Scientist: The target is phosphoribosylformylglycinamidine synthase subunit PurS from Clostridia.

Target sequence: MFEARIYISLKKGILDLEGKTVKHGLKSLGYDQVEDVKTGKYLVLTLSTADRSAAEQAVEEMCEKLLVNKVMEEYTFELREVEE

Starting minibinder: SKSKREQALDLVREMSSLTDYIVSQKELDPGAVMRFVALLKEFYRLAGEDPEIMREFGDELKRLQQRISDKIDELDQ

Co-folded model of the target and the binder:
């Protein structure tokens, strides 16, 4: 079995308005030292396969077909073999 | 049924109205910004399916995003 940890962030050049809104909120609470806030998605998938190569290919396909908006986002992922 | 272009136009019109609202306020309305972000994500999904949508509306969306970004920066001064 494999655990896939998928880190999804905005492509370079895309404004992170959610991050700017969070930064504004933190500054309003008195955290003026906050210079930047970036947001993204973190997905953890458990895959019922024993083959690492098959797991890598499946994660890439899921990202390209559904999990990642190819126009505005990019991703990296890590695979870890897990019991069960 | 609506074409992808018509769906994109509806999104841009709502985003433009939200931008006008957001920048007119004395304080930031985070819910309005989050609504704008949700609409922007829908727009980019359509643009990934039809490159003509990005060509037609992309520059307007960049301007709307910049207006909101500038407003947030002003409030942070």
């Amino acid at each position: 079995m494999f655990e896939a940890r998928i880190y999804i962030s905005l492509k370079k050049g895309i404004l992170d308005l959610e991050g700017k809104t969070v930064k504004h909120g933190l500054k309003s609470l008195g955290y003026d030292q906050v210079e930047d806030v970036k947001t993204g998605k973190y997905l953890v998938l458990t895959l019922s396969t024993a083959d690492r190569s098959a797991a890598e290919q499946a994660v890439e396909e899921m990202c390209e077909k559904l999990l990642v908006n190819k126009v505005m986002e990019e991703y990296t992922f890590e695979l870890r073999e897990v019991e069960e | 049924s609506k074409s992808k272009r018509e769906q994109a136009l509806d999104l841009v019109r709502e985003m433009s109205s939200l931008t006008d609202y957001i920048v007119s306020q004395k304080e930031l309305d985070p819910g309005a910004v989050m609504r704008f972000v949700a609409l922007l994500k829908e727009f980019y999904r359509l643009a990934g399916e039809d490159p003509e949508i990005m060509r037609e509306f992309g520059d307007e969306l960049k301007r709307l995003q910049q207006r909101i970004s500038d407003k947030i920066d002003e409030l942070d001064q």

All structures here are modeled, and every effect on binding is a prediction, not a measurement.

What happens with Tyr44His/Leu75Glu in the binder?

Colleague: It ranks worse. Tyr44 lies against the target's Val71 and Met72, while the smaller, more polar histidine keeps only Met72. Glu75 moves closer to the target's His24, but the binder's Leu28 and Pro30 both lose target Thr21. Reduced hydrophobic contact may be the cost, though neither swap is tested alone.

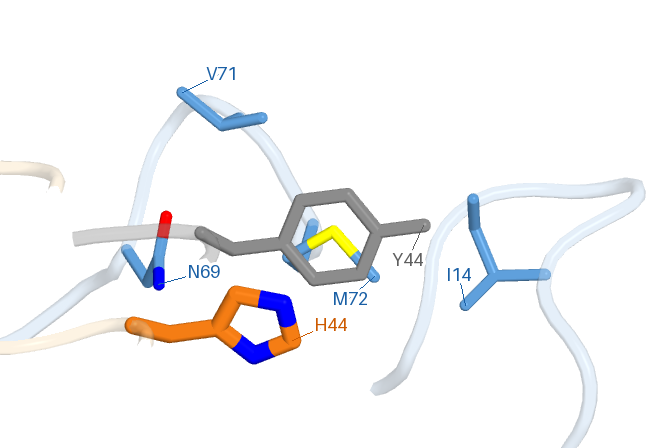
Tyr44His near target Val71 and Met72, with the old side chain gray, the new one orange and target residues blue. These views use one predicted model apiece and draw its polar contacts as dashes; the discussion ignores those that don't recur across predictions.

Scientist: What about Ala47Gly, in the binder's second helix?

Colleague: The ranking is about level. Ala47 only grazes the target's Val71, and glycine makes no lasting contact, so the methyl group seems to contribute little. The parent sequence stays.

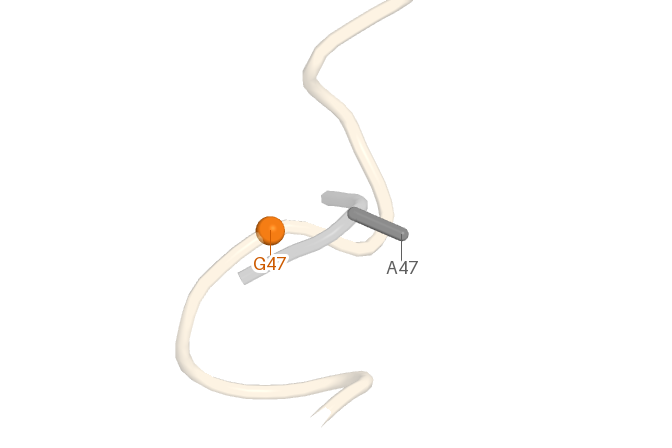
Ala47Gly, with no target residue close enough to be drawn.

Scientist: And Gln66Arg/Ile72Phe, in the third helix?

Colleague: That variant ranks worse. Arg66 loses glutamine's faint contact with target Leu15. Ile72 rests against target Lys20, and phenylalanine also reaches Thr21 and His24. However, the binder's Asp73 loses its salt bridge to Lys20, and its Ser69 and Asp76 fit less closely. The bulky ring may gain contact at its neighbors' expense.

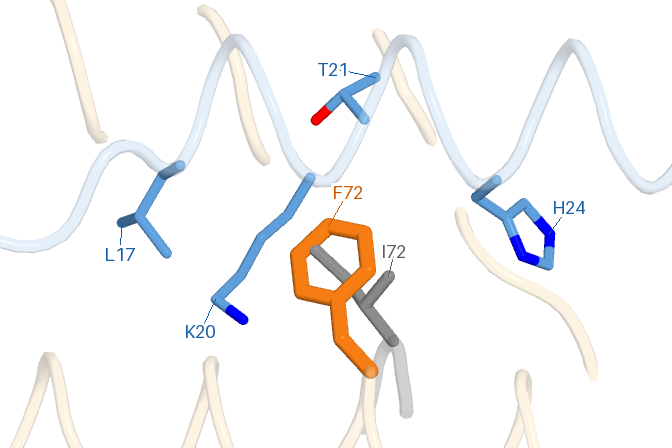
Ile72Phe beside target Leu17, Lys20, Thr21 and His24.

Scientist: How does Leu28Asn/Gln66His/Asp73His fare?

Colleague: Worse than the parent sequence, and its placement on the target is too uncertain to describe new contacts. The swaps remove a loop leucine that covers target Thr21 and His24, a glutamine that brushes Leu15, and the aspartate paired with Lys20. Losing the leucine or the salt bridge could matter, but their effects can't be separated.

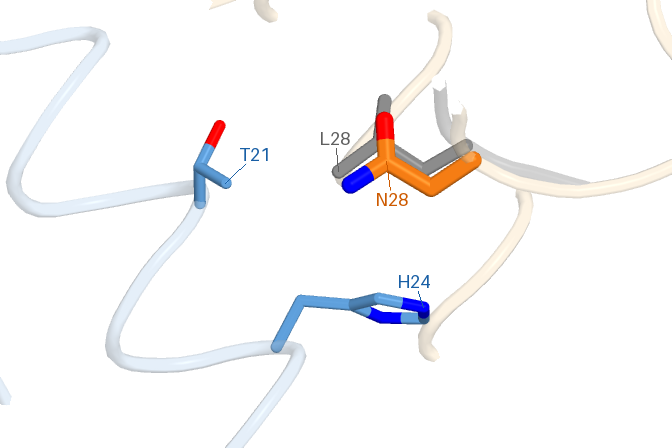
Leu28Asn with target Thr21 and His24.

Scientist: What does Ile72Glu do by itself?

Colleague: It ranks worse, again without a reliable bound arrangement. Glutamate might seem a natural partner for target Lys20, but lysine also has a long hydrocarbon stem, and binder Asp73 already pairs with its charge. Taken with the phenylalanine variant, this suggests that position 72 suits a moderately sized hydrophobic side chain.

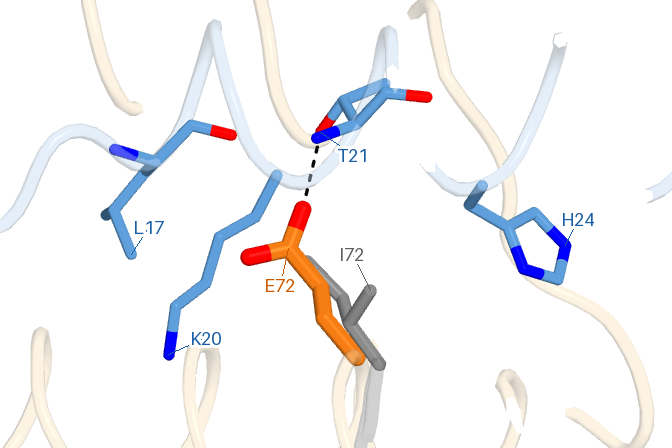
Ile72Glu near target Leu17, Lys20, Thr21 and His24.

Scientist: Where does Pro30Tyr/Ala47Leu/Gln66Leu land?

Colleague: Roughly even with the parent sequence, which is retained. Tyr30 keeps proline's contact with target Thr21, extends to His24 and Gly25, and hydrogen-bonds to the Gly25 backbone. Leu47 has no steady partner, and Leu66 still just skims target Leu15. The added contacts bring no net benefit in this combination.

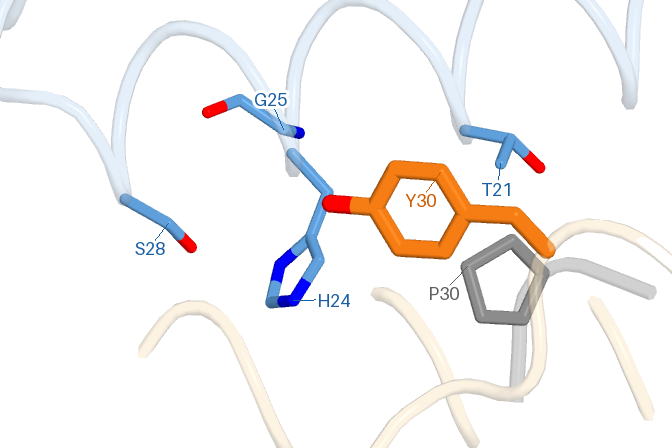
Pro30Tyr alongside target Thr21, His24, Gly25 and Ser28.

Scientist: Next is Asp76His, near the binder's C-terminus.

Colleague: This one ranks worse. Asp76 hydrogen-bonds to the target's His24 and sits against Lys27. Histidine touches Lys23 and His24, but loses the hydrogen bond and the Lys27 contact. It also gives up a negative charge that plausibly suits this lysine-rich stretch of the target's helix.

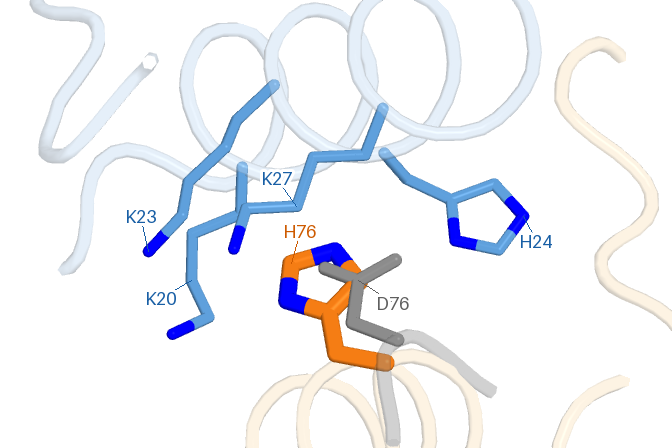
Asp76His among target Lys20, Lys23, His24 and Lys27.

Scientist: And Leu28Met/Asp76Asn?

Colleague: The pair also ranks worse. Met28 holds on to target His24 but loses leucine's contact with Thr21. Asn76 preserves the hydrogen bond to His24, yet no longer meets Lys27. Both replacements for Asp76 lack its charge, which fits a preference for an acid there, although Met28 could be responsible here.

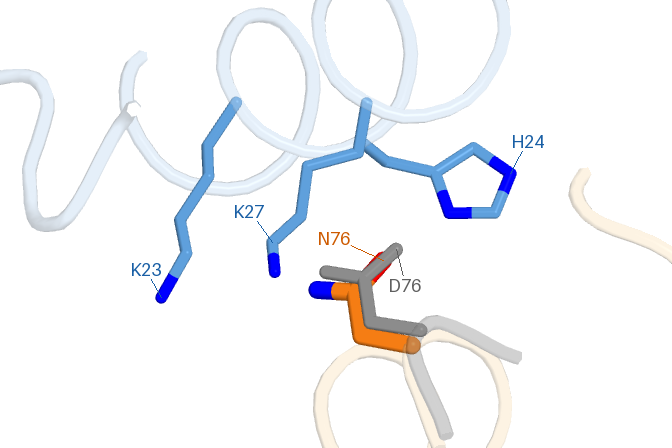
Asp76Asn near target Lys23, His24 and Lys27.

Scientist: What comes of Met34Tyr, in the second helix?

Colleague: It ranks better and becomes the parent sequence. Methionine touches only target Glu18, whereas tyrosine spans Glu18 and Thr21, and the binder's Val37 now meets Glu18 too. A broad ring with a polar tip probably suits this partly polar helix surface. As a lone swap, it can take the credit.

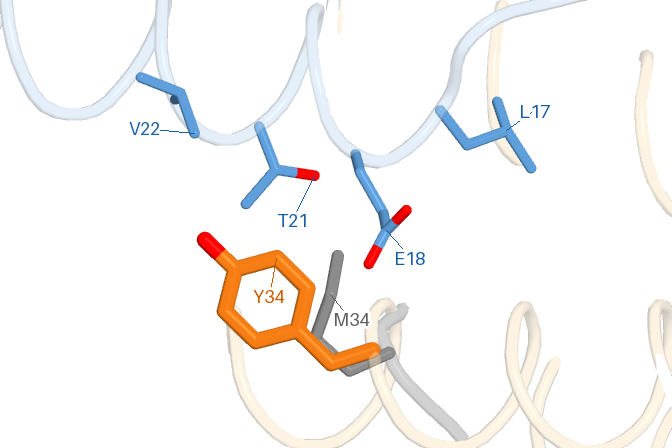
Met34Tyr with target Leu17, Glu18, Thr21 and Val22.

Scientist: With Tyr34 in place, how does Gln65Leu do?

Colleague: It ranks worse. Gln65 lies against the target's Leu17, and leucine keeps that contact while adding Leu15. That looks like a good hydrophobic match, so the contacts don't explain the result.

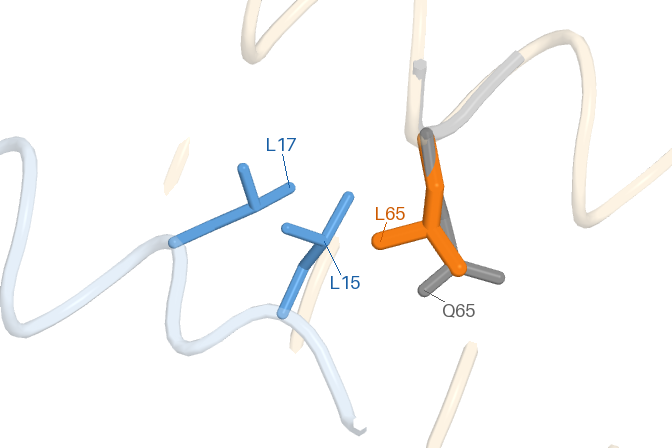
Gln65Leu next to target Leu15 and Leu17.

Scientist: What about Pro30Leu/Ser69Thr?

Colleague: That ranks far worse. Leu30 only brushes target Thr21, where proline sits snugly. Thr69 touches target Lys20 but lacks serine's hydrogen bond to it. The binder's Leu28 also loses Thr21, and its Ile72 loses Lys20. Despite gains elsewhere, the fit along this target helix seems disturbed, and either swap could be the cause.

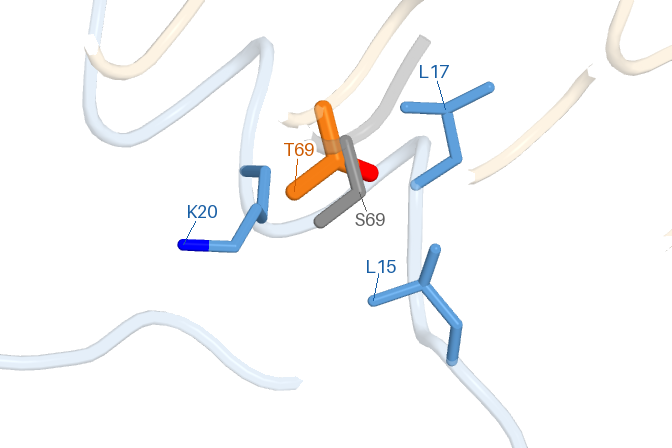
Ser69Thr beside target Leu15, Leu17 and Lys20.

Scientist: And Leu28Ala/Pro30Val?

Colleague: The variant ranks worse. Val30 maintains proline's contact with target Thr21, but Ala28 loses Thr21 and scarcely reaches His24. Every variant that replaces Leu28 falls behind, suggesting that leucine's size and shape suit the spot, though each also carries other swaps.

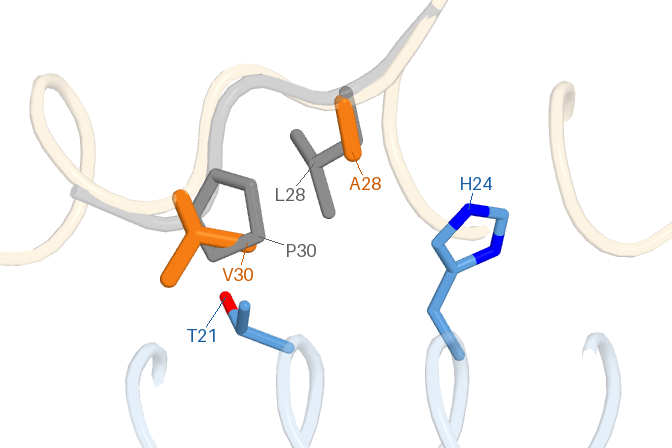
Leu28Ala/Pro30Val facing target Thr21 and His24.

Scientist: What is the effect of Lys41Asn in the binder?

Colleague: The ranking hardly moves, so lysine stays. In the parent sequence it forms a salt bridge with target Glu18, makes a backbone hydrogen bond with Asn69 and leans on Met72. Asparagine retains only light contact with Asn69 and Met72. Apparently the lysine's interactions are worth little overall.

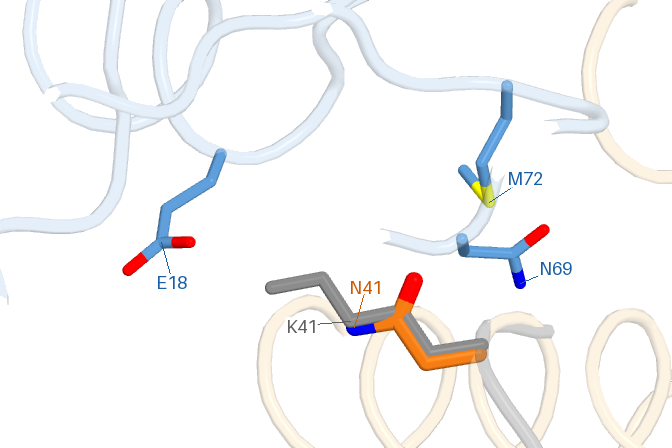
Binder Lys41Asn near target Glu18, Asn69 and Met72.

Scientist: How about Leu40Met/Lys41Glu/Leu61Ala?

Colleague: This ranks better, and all three swaps carry forward. Met40 settles against target Met72, which leucine only grazes. The binder's Glu41 trades the Glu18 salt bridge for one with the target's own Lys41, keeping the Asn69 and Met72 contacts. It also sits near the like charges of target Glu18 and Glu73, so the electrostatics are mixed. Position 61 has no steady target contact before or after, while binder Met54 gains target Val71. No single swap can be credited.

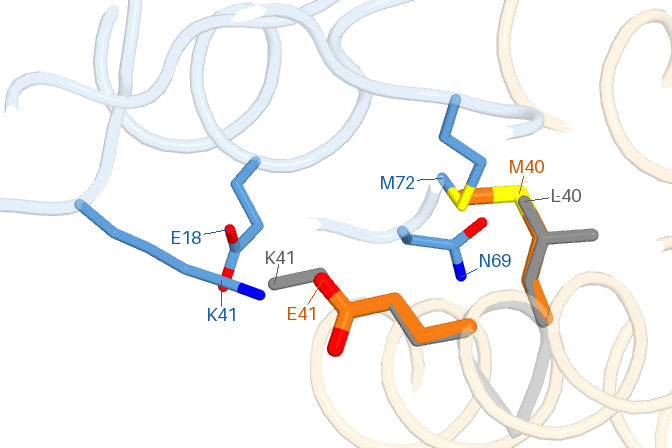
Binder Leu40Met/Lys41Glu with target Glu18, Lys41, Asn69 and Met72.

Scientist: What does Val37Pro/Glu41Ala/Ile68Arg give?

Colleague: It ranks far worse, with no dependable model of how it docks. Proline replaces a valine touching target Glu18 and may distort the second helix. Alanine removes the acid paired with target Lys41, and arginine puts a charge where isoleucine meets target Leu17. Any of these could contribute.

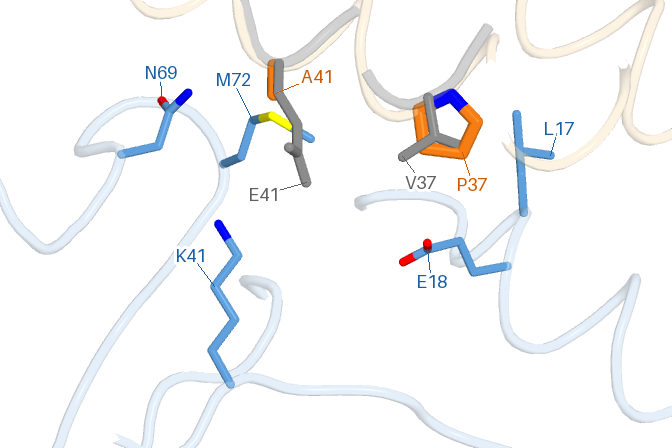
Val37Pro/Glu41Ala laid onto the parent sequence's pose, with target Leu17, Glu18, Lys41, Asn69 and Met72.

Scientist: And Arg13Glu, in the binder's first helix?

Colleague: It ranks about the same and isn't kept. Neither side chain has a steady contact with the target, which probably explains why reversing the charge matters so little.

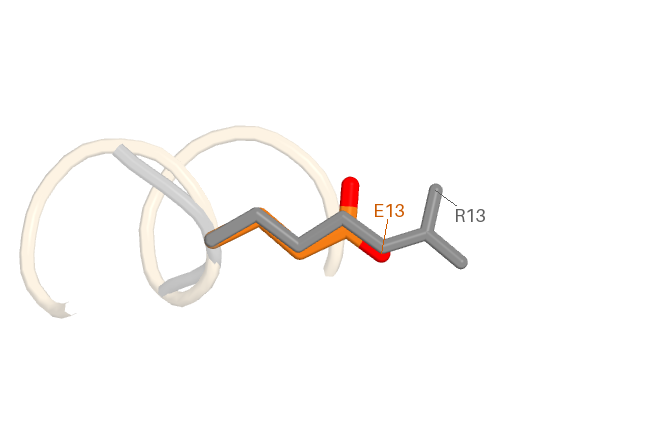
Arg13Glu, with no target residue near enough to show.

Scientist: How does Lys4Pro/Met40Leu compare?

Colleague: It ranks better and becomes the parent sequence. Position 4, near the start of the first helix, stays clear of the target. The restored Leu40 rests against target Met72 as methionine does, so methionine isn't essential there. Binder Gly48 gains a backbone hydrogen bond with target Lys70, and Glu49 gains a salt bridge to it. These may help, but that bridge also appears in both position 47 variants, which rank level, so the cause remains uncertain.

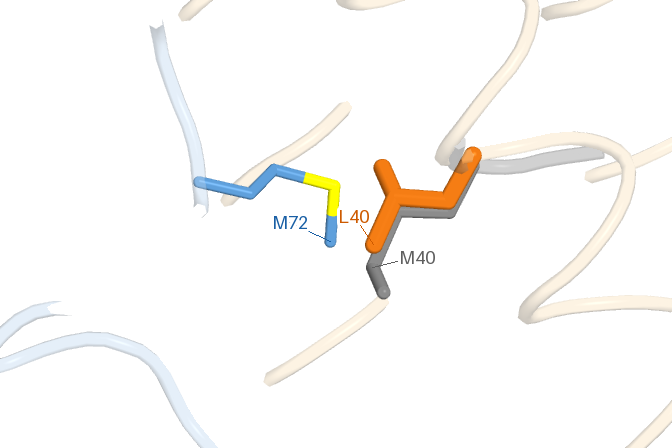
Met40Leu beside target Met72.

Scientist: Which design is best overall?

Colleague: That last variant, which ranks far better than the start. It carries Lys4Pro/Met34Tyr/Lys41Glu/Leu61Ala, and its interface is predicted with confidence.

Final sequence: SKSPREQALDLVREMSSLTDYIVSQKELDPGAVYRFVALLEEFYRLAGEDPEIMREFGDEAKRLQQRISDKIDELDQ

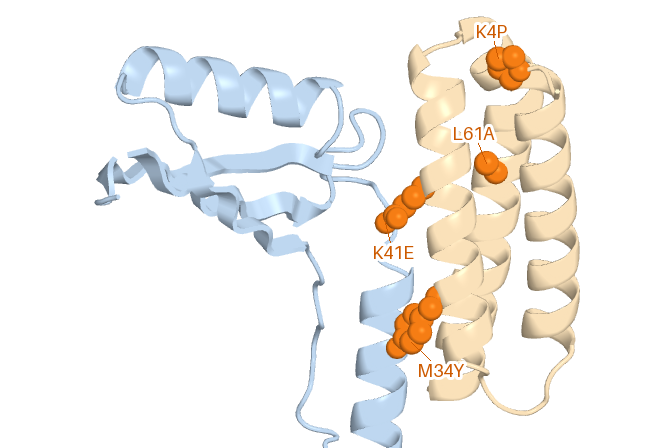
The final complex, with the target pale blue, the binder pale orange and side chains that differ from the start as orange spheres.

Scientist: So what does this target want from a binder?

Colleague: The predictions favor covering two patches. On the target's helix, Leu17 is surrounded by the binder's Val33, Phe36, Gln65 and Ile68. Target Glu18 and Thr21 suit an aromatic ring at binder position 34, the only improvement traced to a single swap, while Leu28 and Pro30 add hydrophobic contact around Thr21 and His24. Target Lys20 takes a hydrogen bond from Ser69, a nonpolar surface from Ile72 and an opposite charge from Asp73. Beside target His24, the binder appears to do best with the short acid Asp76.

The other patch is the target's loop around Val71 and Met72, covered by the binder's hydrophobic Leu40, Tyr44 and Met54. Binder Glu41 and Glu49 pair with target Lys41 and Lys70 at its edges, though neither salt bridge is shown to help by itself.

The predictions argue against glutamate at binder position 72, histidine at 76 and leucine at 65. With less certainty, since these swaps come in groups, they disfavor replacing Leu28, Tyr44, Ser69 or Asp73, enlarging Ile72, putting proline in the middle of the second helix, or placing a charge against target Leu17. Extra contact alone is a poor guide, especially when it displaces existing hydrogen bonds and salt bridges.